Student: One arginine stands out at this site, sitting on a strand of the target within reach of both antibody chains. The target is a replication-relaxation family protein from Streptomyces flaveolus, possibly just one domain of it.

The target sequence is: MTDVETGSRDRLAVAVLTQYRMATTEQMHLILSPDVRIEQTRRRLVKLRGEGLIDRVTLPQAGRTRVWHATR

The starting antibody Fv is: VH: QVQLVESGGGVVQPGRSLRLSCAASGFTFSDYIMHWVRQAPGKGLEWVALISYGGNNKYYSDSVKGRFTISRDNSKNTLYLQLKSLRPDDTAVYYCVGEQIDDNDRLVFHWGQGTLVTVSS VL: DIQMTQSPSSLSASIGDRVTITCRASRHIYNNLNWYQHKPGRAPKLLIYEASTLQAGVPSRFSGSGSGTDFTFTISSLQPEDFATYYCQQNSIRTGAFGGGTKVDIK

In silico complex, binder last:
């Protein structure tokens, strides 16, 4: 995957979370990069969190599901 | 092997400035959200500020906003806190703290030993 | 800033006692709540993150529960090494507000 394609997926990830408010790692995986291992998607989302663009919360229900959202 | 070492603390008069540093080793510094946390004598822990991986996003507690500036230099594995317009109630031990979500999806914190800042006439 | 109201501010307990500490957030924080143990002269130690997930190496006598705004930390059977001050913390990418702390002393 080229650096241009990586940057496009990062912009898409933030846009998806801005529009839909919240998504699980599994939902983001299906939207962004279903053809790669889900662990690669997780690492990318963790990096976007570390850059301050998104954050992660744990919901108390549904098996303590972890969801991502844009920080605004 | 993991180390965070704060420096730059000392005794200063009110209204003066001080710069704290935190040298990091034993981990990939640029993959950590960095924080400053302080504890005044006889008081609880107080979160002061945080800075994102690349330094583009910074957040401050209301008690220091406008007076303190957090920054980082990833090429030197160093976190900074510039303290301006110091007041006696800024007297505290200041801790450097690193935060990451690791490859096992666990929240990881590394804490330094702290550096003492005393603001007194 | 989110306010984290922790209760009690101090308590006295004997070895073997069940200890319960509460923390209330001024806004809904999901499960983004940490519990720390702090002993004089040492850096704070993370015990629990995401309200109830035990940090690796932390004894199972420590537990956390709650969600939203109301959280509880429990030591099921107090041991000599558990005399310390305990803090809750809301943790997000924008803040890390602490509660006021609970000092646990020997009775």
């Amino acid at each position: 995957m080229t650096d241009v394609e990586t940057g496009s997926r990062d912009r898409l990830a933030v846009a998806v979370l801005t529009q839909y408010r919240m998504a699980t790692t599994e939902q983001m995986h299906l939207i962004l990069s279903p053809d790669v291992r889900i662990e690669q998607t997780r690492r990318r989302l963790v990096k976007l969190r570390g850059e301050g663009l998104i954050d992660r919360v744990t919901l108390p229900q549904a098996g303590r599901t972890r969801v991502w959202h844009a920080t605004r | 092997q993991v180390q965070l070492v704060e420096s730059g603390g000392g005794v200063v008069q009110p209204g003066r400035s001080l710069r704290l540093s935190c040298a990091a080793s034993g981990f990939t510094f640029s993959d950590y959200i960095m924080h400053w946390v302080r504890q005044a004598p006889g008081k609880g822990l107080e979160w002061v500020a945080l800075i994102s991986y690349g330094g583009n996003n910074k957040y401050y507690s209301d008690s220091v906003k406008g007076r303190f500036t957090i920054s980082r230099d990833n090429s030197k594995n160093t976190l900074y806190l510039q303290l301006k317009s110091l007041r006696p109630d800024d007297t505290a031990v200041y801790y450097c703290v690193g935060e990451q979500i690791d490859d096992n999806d666990r929240l990881v914190f590394h804490w330094g030993q702290g550096t003492l800042v005393t603001v007194s006439s | 800033d989110i306010q984290m109201t922790q209760s009690p501010s101090s308590l006295s307990a004997s070895i073997g006692d069940r200890v319960t500490i509460t923390c209330r957030a001024s806004r809904h924080i999901y499960n983004n709540l940490n519990w720390y143990q702090h002993k004089p002269g040492r850096a704070p130690k993370l015990l629990i993150y995401e309200a109830s997930t035990l940090q690796a190496g932390v004894p199972s006598r420590f537990s956390g529960s709650g969600s939203g705004t109301d959280f509880t930390f429990t030591i099921s059977s107090l041991q000599p090494e558990d005399f310390a001050t305990y803090y809750c913390q809301q943790n997000s990418i924008r803040t890390g507000a602490f509660g006021g702390g609970t000092k646990v002393d020997i009775k």

What surrounds that arginine?

Tutor: That is target R56, with numbering sequential along each chain. Heavy I101 packs against it, while heavy D105 and light E50 form salt bridges to it. Nearby, a target helix presents R42, R43, V46 and R49. However believable, every structure and outcome here is computed, not measured.

Student: What does heavy Y53->R do in the first round?

Tutor: It is expected to enhance affinity, and becomes the incumbent, the design later swaps are compared with. This CDR-H2 tyrosine packs on target K47 and G50. Arginine keeps the backbone hydrogen bond to G50 but trades K47 for E51, an acidic neighbor that plausibly suits its positive charge.

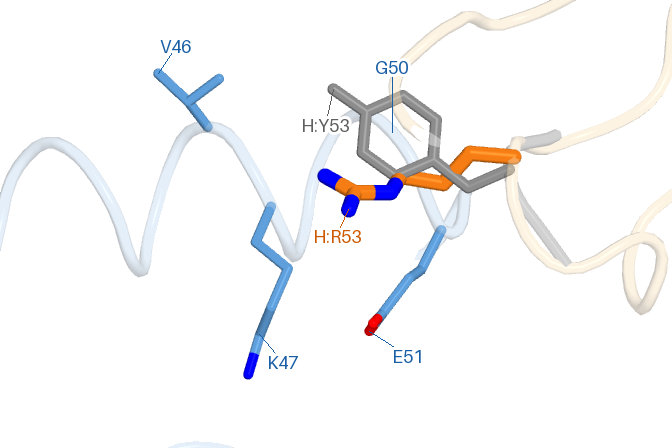
Heavy Y53->R near target K47, G50 and E51, with the old side chain gray, the new one orange and the target's residues blue. Dashes in these pictures mark polar contacts in a single prediction; only those that persist from model to model count as bonds in the text.

Student: How about light N31->T + S52->Y?

Tutor: The pair is predicted to stabilize the complex and carries forward. In CDR-L1, threonine preserves asparagine's hydrogen bond to the backbone of target T58. In CDR-L2, serine has no steady contact, whereas tyrosine packs against target R64. That added surface may help, though neither swap is tested alone.

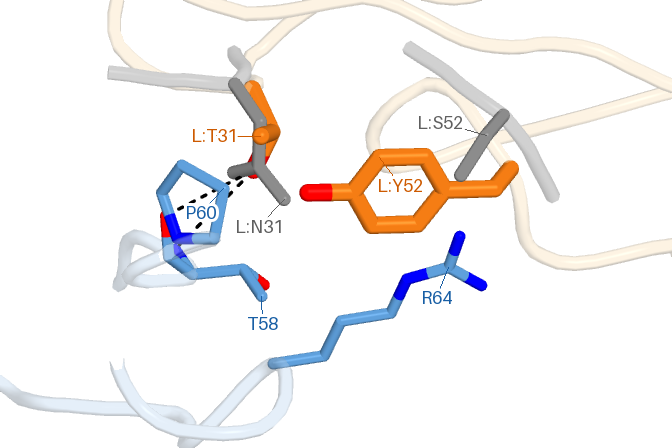
Light N31->T + S52->Y beside target T58, P60 and R64.

Student: And heavy I101->L, in CDR-H3?

Tutor: That is expected to reduce affinity, so isoleucine stays. It packs on target V46, R49 and R56, while leucine misses R49. Two hydrogen bonds elsewhere also disappear. Arginines have greasy stems, and isoleucine's branching may fit between these better.

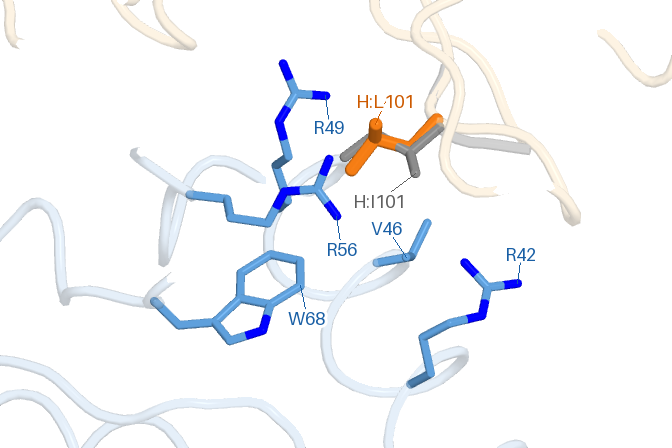
Heavy I101->L among target V46, R49 and R56.

Student: What comes of heavy D103->E + light T53->W + light I93->L?

Tutor: Predicted affinity is about unchanged, and the incumbent stands. Glutamate escapes the like charge of target E39 but gives up aspartate's salt bridge to R42. Tryptophan reaches target T58, R64 and R66, where threonine has no steady contact. Leucine loses isoleucine's packing on target T71 and its backbone hydrogen bond to D55. Gains and losses may cancel.

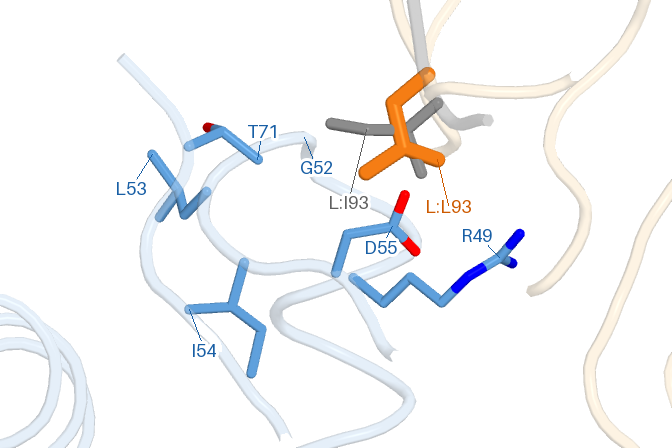
Light I93->L near target R49, G52, D55 and T71.

Student: What about heavy G54->N?

Tutor: It is predicted to leave stability much the same and is not kept. This CDR-H2 glycine hydrogen-bonds to target E51 through its backbone. Asparagine packs against E51 instead, apparently an even exchange.

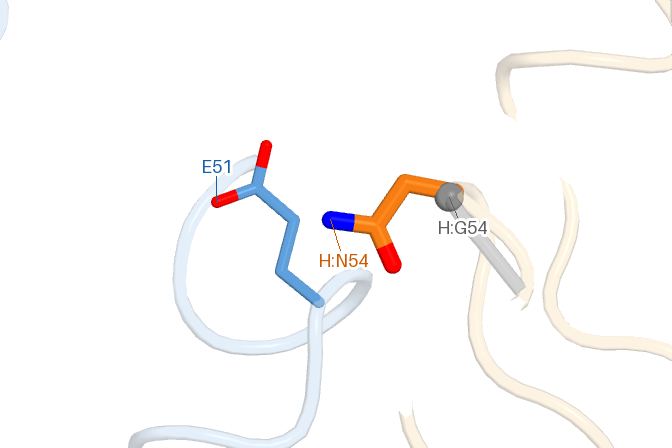
Heavy G54->N beside target E51.

Student: Where does heavy I101->K + D105->Y lead?

Tutor: To a large predicted destabilization, so both are dropped. Lysine replaces isoleucine's packing with a positive charge near target R49. Tyrosine packs on target V46, R56 and W68, but forfeits aspartate's salt bridges to R42 and R56. Both swaps make the loop less negative against a positive surface, which probably explains their joint cost.

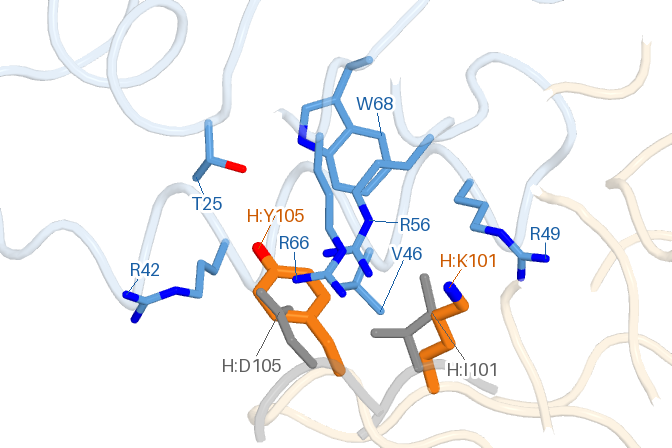
Heavy I101->K + D105->Y among target R42, V46, R49, R56 and W68.

Student: And light S92->N, in CDR-L3?

Tutor: No real change in affinity is expected, and serine remains. Either residue only grazes target D55, so little seems to be at stake.

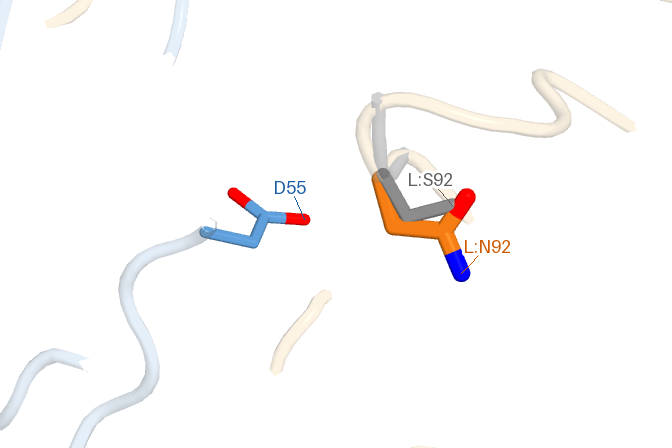
Light S92->N next to target D55.

Student: How does heavy L107->K fare?

Tutor: The complex is predicted to be about as stable, and the incumbent holds. This CDR-H3 leucine hardly reaches target R49. Lysine puts a like charge near it without evident penalty, perhaps because the position is peripheral.

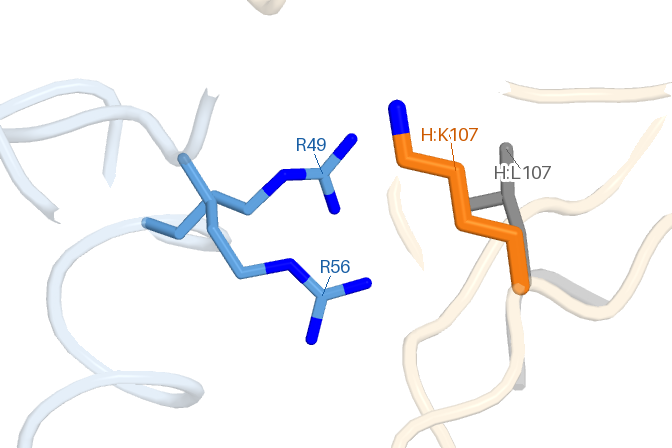
Heavy L107->K near target R49 and R56.

Student: What happens with light Y30->E + T31->V?

Tutor: Together they are expected to reduce affinity sharply and are discarded. Tyrosine covers target M22, V57 and L59, while glutamate touches only V57. Valine packs on target T58 and P60 but lacks threonine's hydroxyl, and the hydrogen bond to the T58 backbone goes. Either loss could matter, and a charge seems ill suited to that hydrophobic patch.

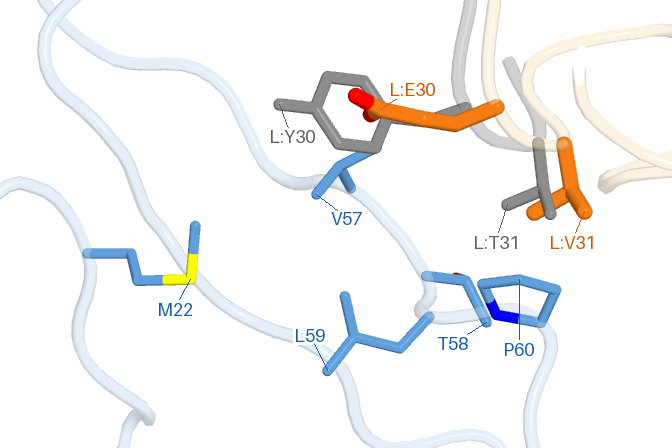
Light Y30->E + T31->V against target M22, V57, T58, L59 and P60.

Student: And heavy G54->N + heavy D105->E + light T31->D?

Tutor: This set is predicted to destabilize the complex, so the incumbent stays. Asparagine again packs on target E51. Glutamate keeps the salt bridges to target R42 and R56 and adds one to R66, but loses the backbone hydrogen bond to R66. Light D31 trades its hydrogen bond to target T58 for a salt bridge with R64. Since asparagine alone looks neutral, suspicion falls on the other two: extra salt bridges may not repay lost hydrogen bonds.

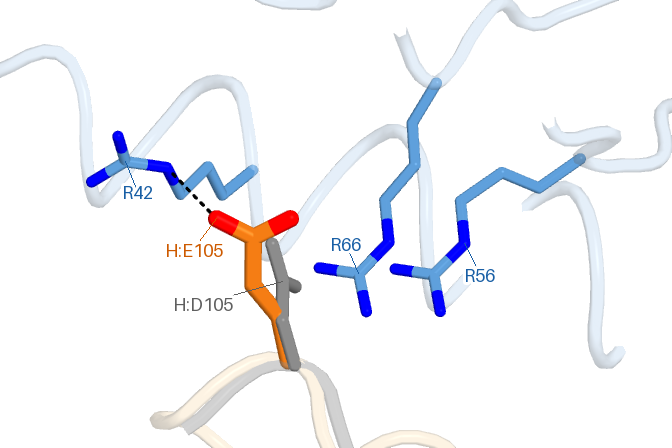
Heavy D105->E facing target R42, R56 and R66.

Student: What of light S92->T + I93->V + R94->S?

Tutor: These CDR-L3 swaps are expected to enhance affinity, and all three enter the incumbent. Threonine, like serine, merely brushes target D55. Valine loses target T71 but retains the packing on R49, G52 and D55 and the backbone hydrogen bond to D55. Serine gives up arginine's contacts with target T71, yet removes a positive charge near R72. That relief may help, as may a regained salt bridge from heavy D103 to target R43, but no single swap can claim the credit.

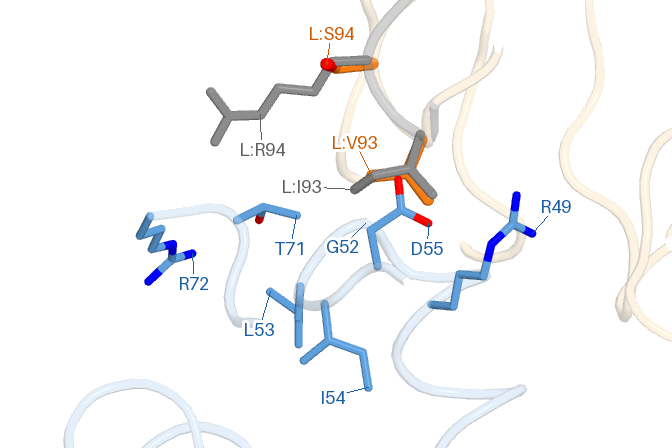
Light I93->V + R94->S near target R49, D55, T71 and R72.

Student: How does heavy I101->K + light Y52->E compare?

Tutor: A steep drop in affinity is predicted, and neither is adopted. Lysine still packs on target R49, but loses V46 and sits close to the charges of both R49 and R56. Glutamate exchanges tyrosine's packing on target T58 and R64 for a salt bridge to R64. Both designs with heavy K101 fare badly, suggesting repulsion, although it never appears alone.

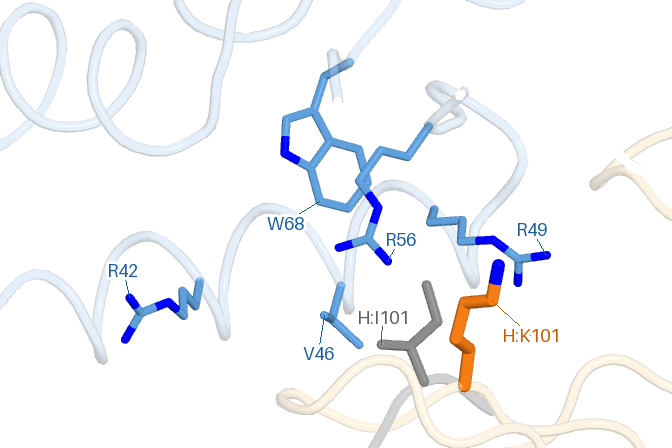
Heavy I101->K among target V46, R49 and R56.

Student: What about heavy G54->N + I101->L?

Tutor: Expected affinity stays roughly level, so the incumbent continues. Asparagine replaces glycine's hydrogen bond to target E51 with packing, and leucine again misses target R49. The contacts do not explain why leucine's earlier penalty is absent.

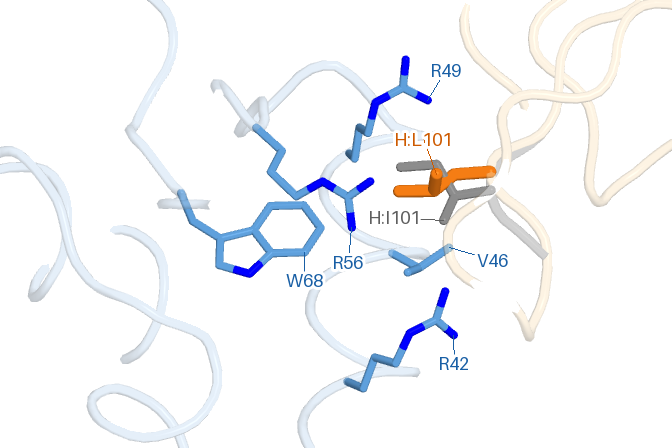
Heavy I101->L beside target V46, R49 and R56.

Student: And light N91->L?

Tutor: It is predicted neither to stabilize nor to destabilize the complex appreciably, and is left out. Polar or greasy, this CDR-L3 side chain scarcely meets target R49.

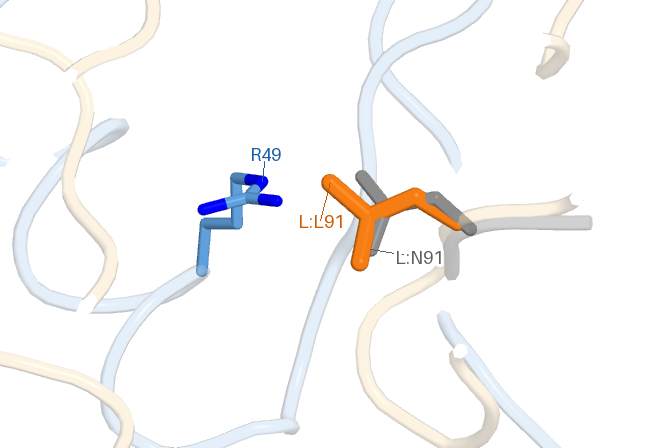
Light N91->L near target R49.

Student: What does heavy I101->L + F109->V give?

Tutor: Much the same predicted affinity, leaving the incumbent in place. Here leucine holds target V46 and R49 but loses R56, so it still covers less than isoleucine. Neither phenylalanine nor valine at heavy 109 contacts the target steadily.

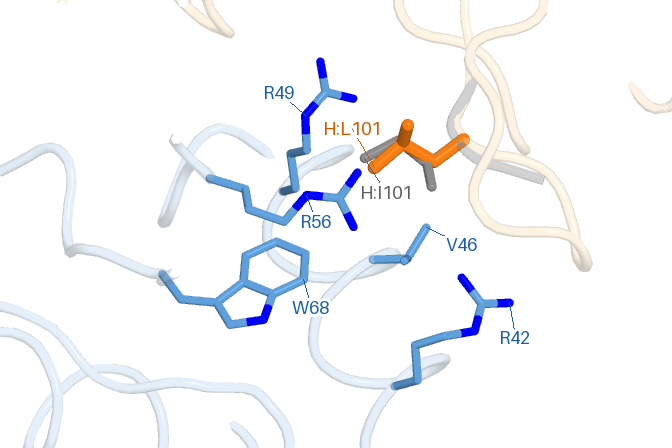
Heavy I101->L with target V46, R49 and R56.

Student: And heavy G54->N alone, on this incumbent?

Tutor: Again no clear effect on affinity is expected, and glycine stays. Asparagine packs on target E51 in place of the backbone hydrogen bond, while heavy R53 loses its salt bridge to E51 and heavy D105 gains one to target R66. These shifts seem to balance.

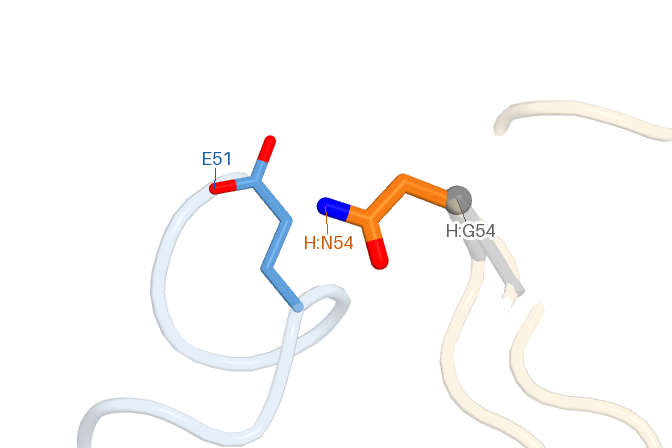
Heavy G54->N next to target E51.

Student: Which design is best overall?

Tutor: The one carrying heavy Y53->R and light N31->T + S52->Y + S92->T + I93->V + R94->S. It is expected to enhance affinity greatly over the start, and its interface is modelled with confidence.

Its sequence is: VH: QVQLVESGGGVVQPGRSLRLSCAASGFTFSDYIMHWVRQAPGKGLEWVALISRGGNNKYYSDSVKGRFTISRDNSKNTLYLQLKSLRPDDTAVYYCVGEQIDDNDRLVFHWGQGTLVTVSS VL: DIQMTQSPSSLSASIGDRVTITCRASRHIYTNLNWYQHKPGRAPKLLIYEAYTLQAGVPSRFSGSGSGTDFTFTISSLQPEDFATYYCQQNTVSTGAFGGGTKVDIK

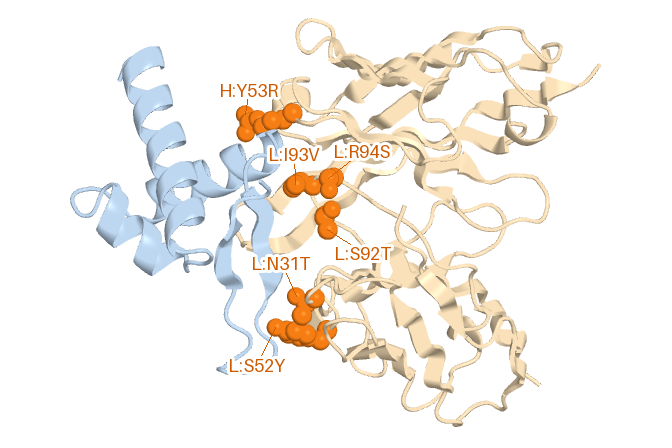
The whole final complex, with the target pale blue, the antibody pale orange and the side chains that differ from the start as orange spheres.

Student: So what does this target want from a binder?

Tutor: The predictions favor acids facing its arginines: heavy E99 at target R49, heavy D103 at R42 and R43, heavy D105 at R42 and R56, and light E50 at R56 and R66. Amid these they favor a hydrophobic side chain at heavy 101, with isoleucine the safest and leucine sometimes tolerated. Positive charge suits heavy 53, beside target E51.

On the light chain, the favored design has tyrosines at 30, against target M22 and V57, and at 52, against T58 and R64. Threonine at 31 hydrogen-bonds to the target T58 backbone, valine at 93 packs by target D55, and a small neutral residue at 94 avoids like charge near R72. Heavy 54 and 107 and light 91 and 92 appear tolerant of the swaps tried.

Though the evidence comes from combined swaps, the predictions argue against lysine at heavy 101, removing the acid at heavy 105, and giving up light-chain packing or hydrogen bonds to add acids, even on so positive a target.